Mutating a nanobody against a bacterial macro domain-containing protein

The target was a macro domain-containing protein from bacteria, possibly just one domain of it: MVDTGVREVCGDLLRAEVDALVNPVNTVGVMGKGLALAFRRAYPEMFREHAAACQRGEVVVGSMFVWRDGPRFVVNFPTKRHWRSRSTVADIEAGLSELVSTVRELGIRSIAVPALGCGYGGLDWPAVEPLIRSAFEPLSATVGVYLYPPTVARGSADGE

The starting binder was this nanobody, numbered sequentially along its chain: QVQLVESGGGSVQAGGSLRLSCAASGSDTDFIQRGWFRQAPGKEREGVAALNPVSGRTYYANSVKGRFTVSLDNAKNTVYLQMNSLKPEDTALYYCAAAKSITKLGIRPENYAYWGQGTQVTVSA

This is the structural model for those sequences.
């Protein structure tokens, strides 16, 4: 039985034992810093496929790029329109709506979610955390959400 | 390397049935979607049906809903297309396809990176 509902956890998001890992990205295909760079290093084929999709204009705010690594999914969540730009709450809300739809469609039962838009995107965690919790509330009986808040000692939420 | 091999095509009279098979083999066959596509002479390739191997969710073109069924045998790594109540307009070269990465789930051919060589289905009036 998978633990359901939303919980905060500490540690390395890339090490989470879940069905899906969320990778915060921009729409131009650069995974150059922080968490996104860690994903690029761990999943070089995913990076190449994602960059190609960006070149074709397929990766936009409010859409998800999904890549399968064995039994696990990597879900690239655009939180910024360009690596030099900042995030907006509206863009996070649009992405969360599509993330929830993706979770339903793929049968994902556990998911690790970073502090979307809170690193280089510049959003405050108190503004973003309730959005994530609200988006996943309809799935609270069937999906476990492992939330990785920003920390001063750890860059697990950065890299967008 | 991934290989997709279709089989089961052939000729049938209208109203008949055929079952297509698509076996996947290779070093990494954990796909997000498995799909069936078709191309009639002089027409663009179009999506027919697709299945998510993990969730079991299926997608169908409107023209085949209720007549075609996609299914998966995980042990054989084989996806099937059961085609019932066949019509002459179903005549086409049928392809199986698979995706390891995707931005939109469903039956759009541009979302699929791996393709078989095709198997001909001919439905006579």
């Amino acid at each position: 039985m998978v633990d359901t509902g939303v919980r905060e956890v500490c540690g390395d998001l890339l090490r989470a034992e879940v069905d899906a890992l969320v990778n915060p990205v921009n729409t131009v295909g650069v995974m150059g810093k922080g968490l996104a760079l860690a994903f690029r290093r761990a999943y070089p084929e995913m990076f190449r496929e994602h960059a190609a999709a960006c070149q074709r204009g397929e990766v936009v705010v409010g859409s998800m790029f999904v890549w399968r690594d064995g039994p696990r999914f990597v879900v690239n969540f655009p939180t910024k329109r360009h690596w030099r730009s900042r995030s907006t709450v509206a863009d996070i809300e649009a992405g969360l709506s599509e993330l929830v739809s993706t979770v339903r469609e793929l049968g994902i039962r556990s998911i690790a979610v970073p502090a979307l838009g809170c690193g280089y995107g510049g959003l405050d965690w108190p503004a973003v955390e309730p959005l994530i919790r609200s988006a996943f509330e309809p799935l609270s009986a069937t999906v476990g959400v492992y939330l990785y808040p920003p920390t001063v000692a750890r860059g697990s939420a950065d890299g967008e | 390397q991934v290989q997709l091999v279709e089989s089961g095509g052939g000729s049938v009279q209208a109203g008949g049935s055929l079952r297509l098979s698509c076996a996947a083999s290779g070093s990494d066959t954990d796909f997000i979607q498995r799909g069936w596509f078709r191309q009639a002479p002089g027409k663009e390739r179009e999506g027919v049906a697709a299945l998510n191997p993990v969730s079991g969710r299926t997608y169908y073109a409107n023209s085949v809903k209720g007549r075609f069924t996609v299914s998966l045998d995980n042990a054989k790594n084989t996806v099937y297309l059961q085609m019932n109540s066949l019509k002459p307009e179903d005549t086409a070269l049928y392809y199986c396809a698979a995706a390891k990465s995707i931005t939109k789930l469903g039956i759009r051919p541009e979302n699929y990176a791996y393709w078989g060589q095709g198997t001909q289905v001919t439905v006579s009036a």

All structures and binding outcomes described here were predicted by computer, and none was measured.

We begin with S101R, in the binder's CDR3 loop, which was predicted to impair binding severely. The serine had rested against target F65 and W67. Arginine kept those contacts and added salt bridges to target E49 and E58, but it also brought its positive charge close to target R56. That repulsion, or the difficulty of housing so long a side chain, may have outweighed the salt bridges. The starting design remained the current lead.

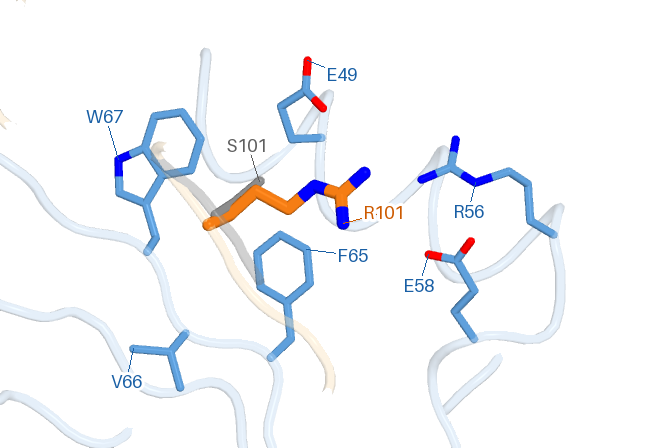
Binder mutation S101R is shown among target E49, R56, E58, F65 and W67, with the old side chain gray, the new one orange and the target residues blue. In every panel, a dashed line is a polar contact in that particular model; the discussion ignores those that don't recur across predictions.

Next came D30N, in CDR1, which was expected to enhance affinity. Asparagine has nearly the shape of aspartate without the charge, and it stayed against target R68 and G70 while giving up the salt bridge to R68. Elsewhere, binder D28 gained a hydrogen bond to the backbone of target G70, and binder V54 met target G107. Those adjustments may have helped, though the contacts at position 30 did not explain the gain. D30N was carried forward in the current lead.

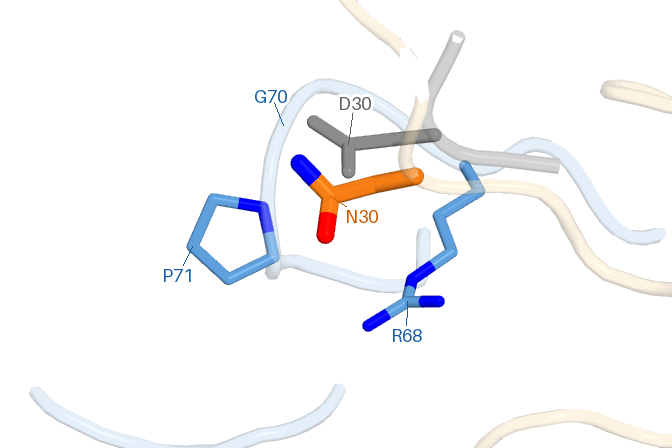
Binder mutation D30N is shown beside target R68, G70 and P71.

The third step combined F31L in CDR1 with Y114R in CDR3, and the result was expected to be a much weaker binder. Position 31 kept its backbone hydrogen bond to target R68. At 114, tyrosine had only grazed target E45, and arginine found no lasting partner. The new contacts of binder D28 and V54 also disappeared. Either aromatic ring might have been supporting the loops, but their effects could not be separated, and neither mutation was kept.

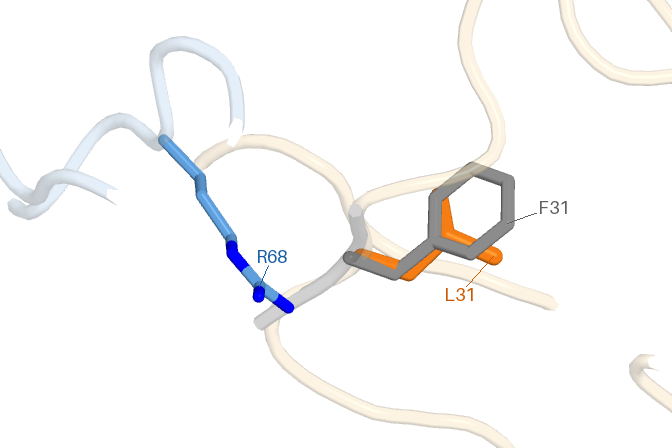
Binder mutation F31L is shown next to target R68.

S101Y, back in CDR3, was expected to reduce affinity and was dropped. Tyrosine lay against target F65 and W67 as serine had, and it also touched target E49 and hydrogen-bonded to target R56. Meanwhile, binder I32 lost contact with target W67, and binder D28 and N52 lost their hydrogen bonds to the target backbone. Both arginine and tyrosine had thus added local contacts and fared worse, suggesting that a small residue at 101 let the surrounding loops settle better.

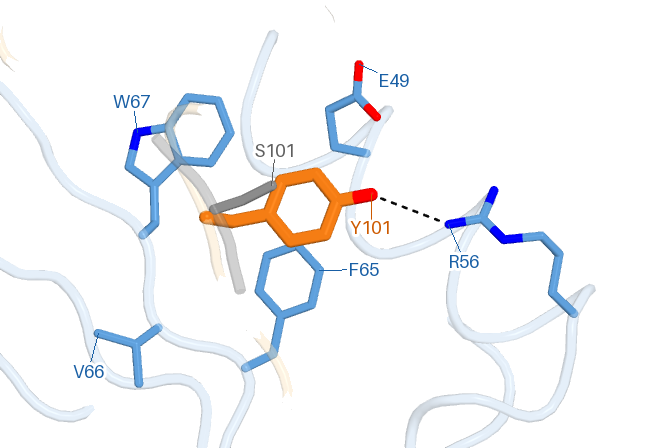
Binder mutation S101Y is shown with target E49, R56, F65 and W67.

In CDR2, N52H was predicted to impair binding. The asparagine had made a hydrogen bond to the backbone of target E105. Histidine exchanged that for contact with target L106, while the binder's own L105 lost touch with that leucine. The rigid ring may have crowded a spot better suited to a compact amide, and the current lead kept N52.

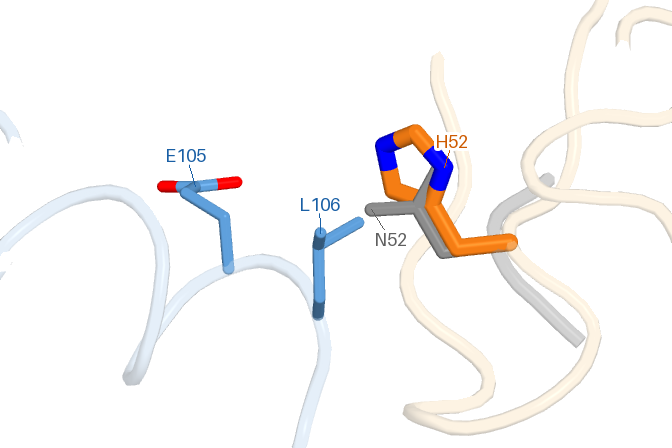
Binder mutation N52H is shown beside target E105 and L106.

The sixth step paired P53A in CDR2 with T103I in CDR3, giving what was expected to be a stronger binder. Neither proline nor alanine at 53 had a stable contact with the target. At 103, threonine had leaned on target F65, and isoleucine reached both F65 and E58. Binder I32 and V54 also gained contact with target L106, and V54 with target R68. In exchange, I32 left target W67, and binder D28 and N52 lost their hydrogen bonds to the target backbone.

A larger nonpolar side chain plausibly suited the aromatic ring of target F65, but removing a proline could also have let CDR2 shift, so the credit belonged to the pair. Both joined D30N in the current lead.

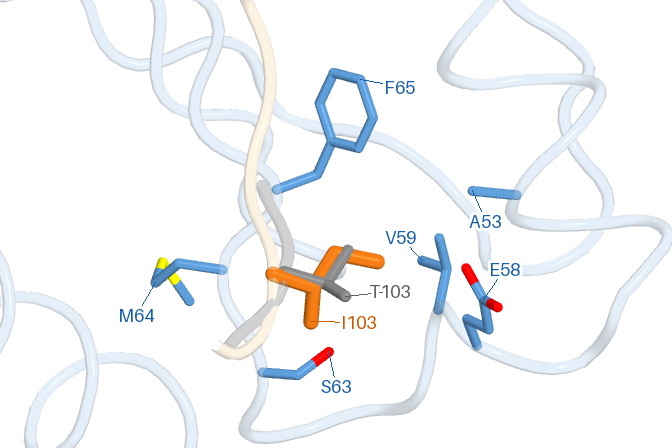
Binder mutation T103I is shown with target residues including E58, V59, M64 and F65.

I32E, in CDR1, was expected to reduce affinity sharply and was discarded. Isoleucine had nestled among target V66, R68, F73 and L106, a largely hydrophobic patch. With glutamate, the complex could not be modelled reliably, so there were no new contacts to inspect. A likely cause was the cost of taking a charged group out of water and placing it among nonpolar side chains.

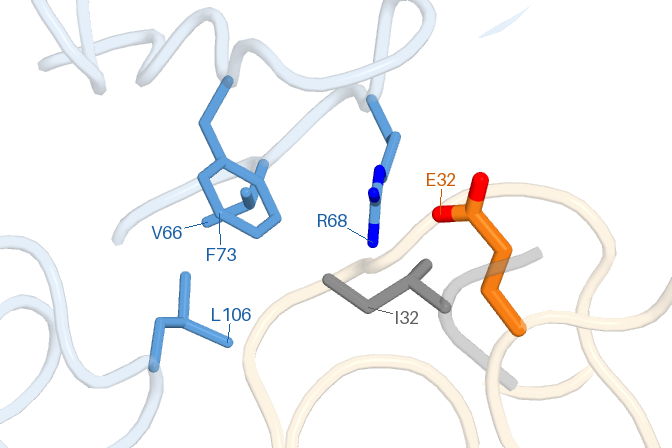
The site of binder mutation I32E is shown with target V66, R68, F73 and L106.

With R57K, in CDR2, predicted binding hardly changed. Arginine had formed a salt bridge with target E105, whereas lysine simply lay against that residue. The exact geometry of the bridge seemed to matter little, at least with the positive charge preserved. The current lead retained R57.

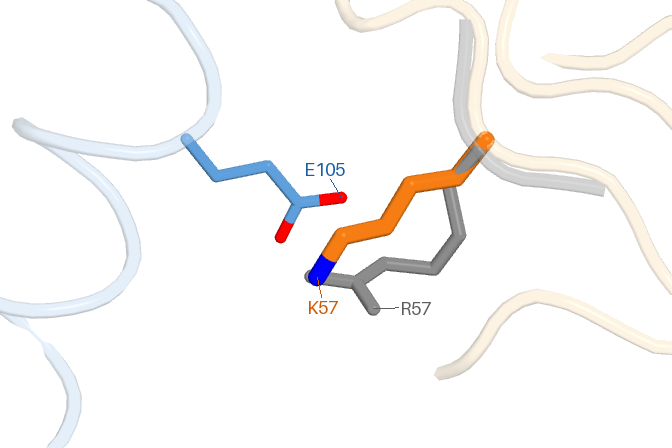
Binder mutation R57K is shown next to target E105.

K100N, in CDR3, was expected to leave affinity about the same and was not adopted. Lysine's salt bridge to target E45 was lost, but asparagine preserved the contact with target W67 and the backbone-to-backbone hydrogen bond with target R68. Such a bond needs no particular side-chain charge, which may explain the tolerance.

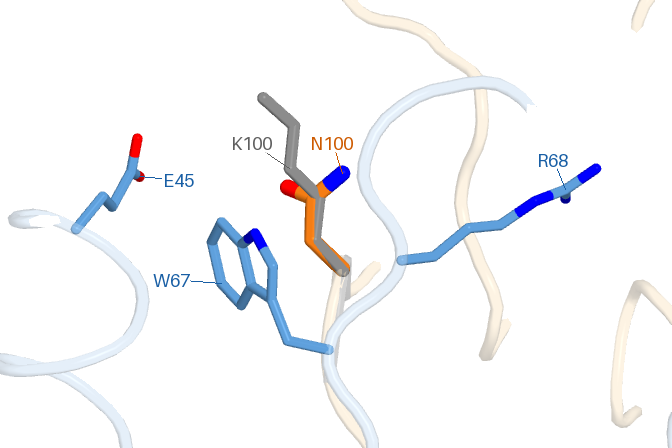
Binder mutation K100N is shown with target E45, W67 and R68.

Farther along CDR3, N111H was predicted neither to improve nor to impair binding. Asparagine had hydrogen-bonded to target R56, while histidine touched and hydrogen-bonded to target E58 instead. One polar interaction apparently stood in for another, and N111 stayed.

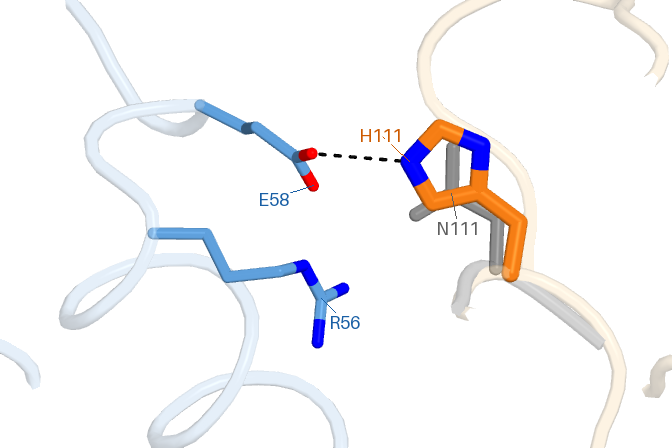
Binder mutation N111H is shown beside target R56 and E58.

N30D then restored the original CDR1 aspartate, with little effect on expected affinity. Like asparagine, it sat against target R68 and G70, but the original salt bridge did not return, and binder D28 now lay near the like charge of target E45. The earlier advantage of asparagine may therefore have depended on its surroundings, which P53A and T103I had since altered. The current lead kept N30.

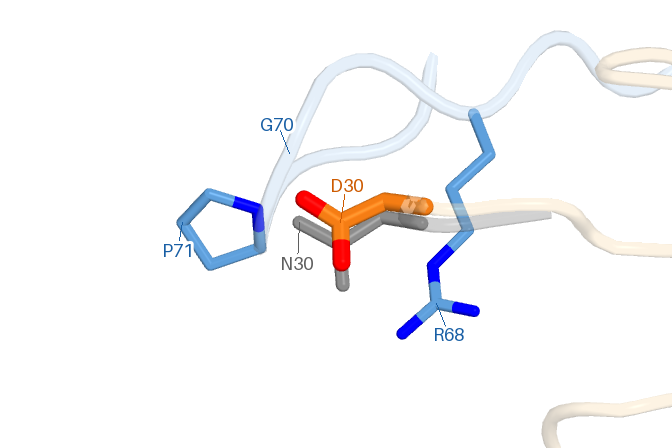
Binder mutation N30D is shown with target R68, G70 and P71.

The CDR2 mutation N52Y produced what was expected to be a weaker binder, and it was set aside. In the current lead, asparagine only brushed target E105 and L106. Tyrosine pressed against both, but binder I32 lost target L106 and binder V54 lost target R68. As with histidine, a ring at 52 seemed to make its own contacts at the expense of its neighbors.

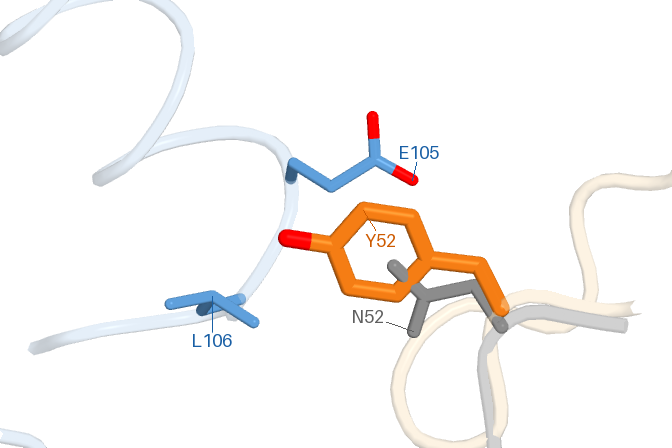
Binder mutation N52Y is shown next to target E105 and L106.

A113P, in CDR3, was predicted to leave binding essentially unchanged and was not retained. Alanine and proline each made only glancing contact with target E49. This peripheral position apparently accepted a more constrained backbone without benefiting from it.

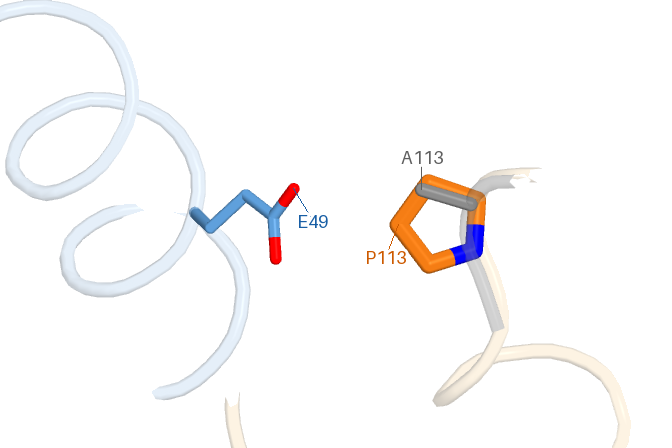
Binder mutation A113P is shown beside target E49.

With I32M, in CDR1, the design was expected to be an about equally strong binder. Methionine met the same target residues as isoleucine: V66, R68, F73 and L106. Taken with the glutamate result, this suggested that hydrophobic character mattered more here than exact shape. Isoleucine remained in the current lead.

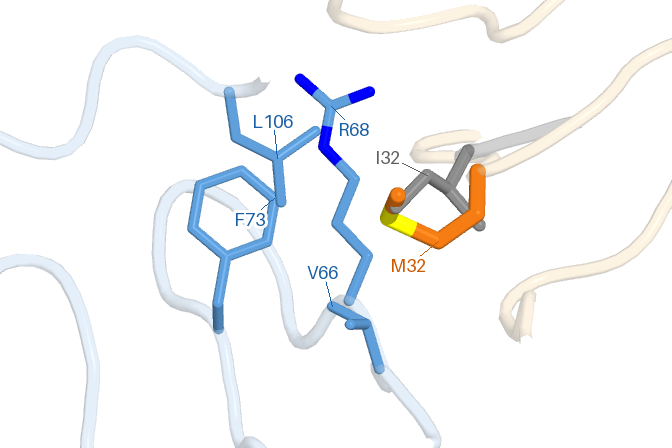
Binder mutation I32M is shown among target V66, R68, F73 and L106.

In the same loop, N30T made no appreciable difference to predicted binding and was left behind. Threonine kept the contacts with target R68 and G70 and added a hydrogen bond to the G70 backbone. A new hydrogen bond often just replaces one made with water, which may be why this one brought no clear benefit.

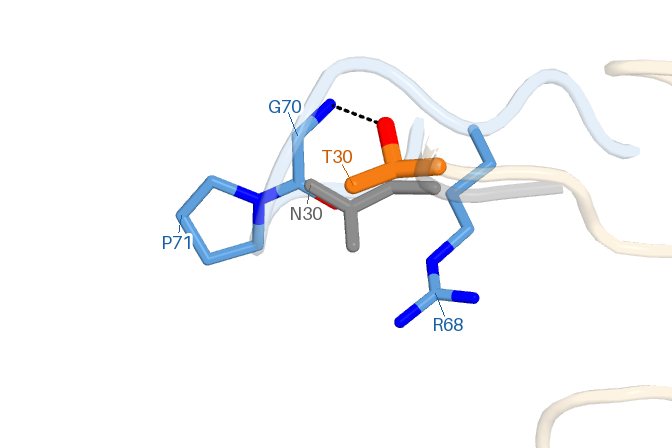
Binder mutation N30T is shown with target R68, G70 and P71.

S55K in CDR2 came together with N111V in CDR3, and this step was predicted to impair binding greatly. Serine had hydrogen-bonded to target E105, whereas lysine lay against target E105 and L106 without that bond. Valine could not reproduce the asparagine's hydrogen bond to target R56 and scarcely reached target R56 or E58. Binder R108 also ended up near the like charge of target R56. The lost bonds and the repulsion could all have contributed, so neither mutation could be blamed alone. Both were rejected.

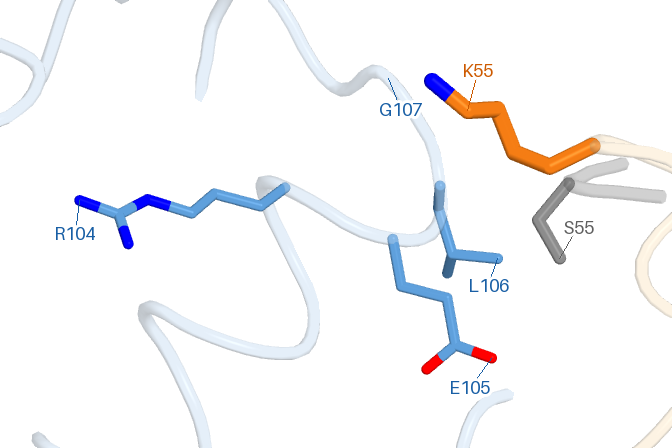
Binder mutation S55K is shown with target R104, E105, L106 and G107.

The best design overall was therefore the one from the sixth step, carrying D30N, P53A and T103I. Its interface was modelled with confidence, and it was expected to be a much stronger binder than the starting nanobody.

Its sequence was: QVQLVESGGGSVQAGGSLRLSCAASGSDTNFIQRGWFRQAPGKEREGVAALNAVSGRTYYANSVKGRFTVSLDNAKNTVYLQMNSLKPEDTALYYCAAAKSIIKLGIRPENYAYWGQGTQVTVSA

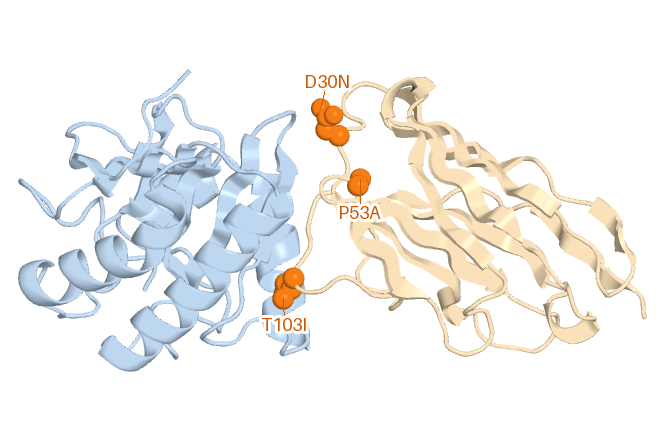
The whole final complex is shown with the target pale blue, the binder pale orange and the side chains changed by D30N, P53A and T103I as orange spheres.

So what did this target want from a binder? The predictions favored backbone hydrogen bonds surrounded by nonpolar packing. Binder K100 and I102 paired with the backbone of target R68 and V66, and binder F31 added a backbone hydrogen bond to R68. Binder position 32 called for a hydrophobic side chain, isoleucine or methionine, against target V66, F73 and L106, with binder V54 alongside. Isoleucine at binder position 103, against target F65, was favored in company with alanine at 53.

Around that core, the predictions favored compact polar residues on the binder, serine at 101 and asparagine at 52. The best design also kept binder S55 and R57 engaged with target E105, binder N111 with target R56, and binder R108 with target E58. There was room for variation on the binder, including aspartate or threonine at 30, lysine at 57, asparagine at 100, histidine at 111 and proline at 113.

The predictions argued against a negative charge at binder position 32 and bulky side chains at 52 or 101, as well as the combinations F31L with Y114R and S55K with N111V. An added salt bridge or hydrogen bond did not by itself improve predicted binding, and a new side chain was best judged together with what happened to the contacts around it.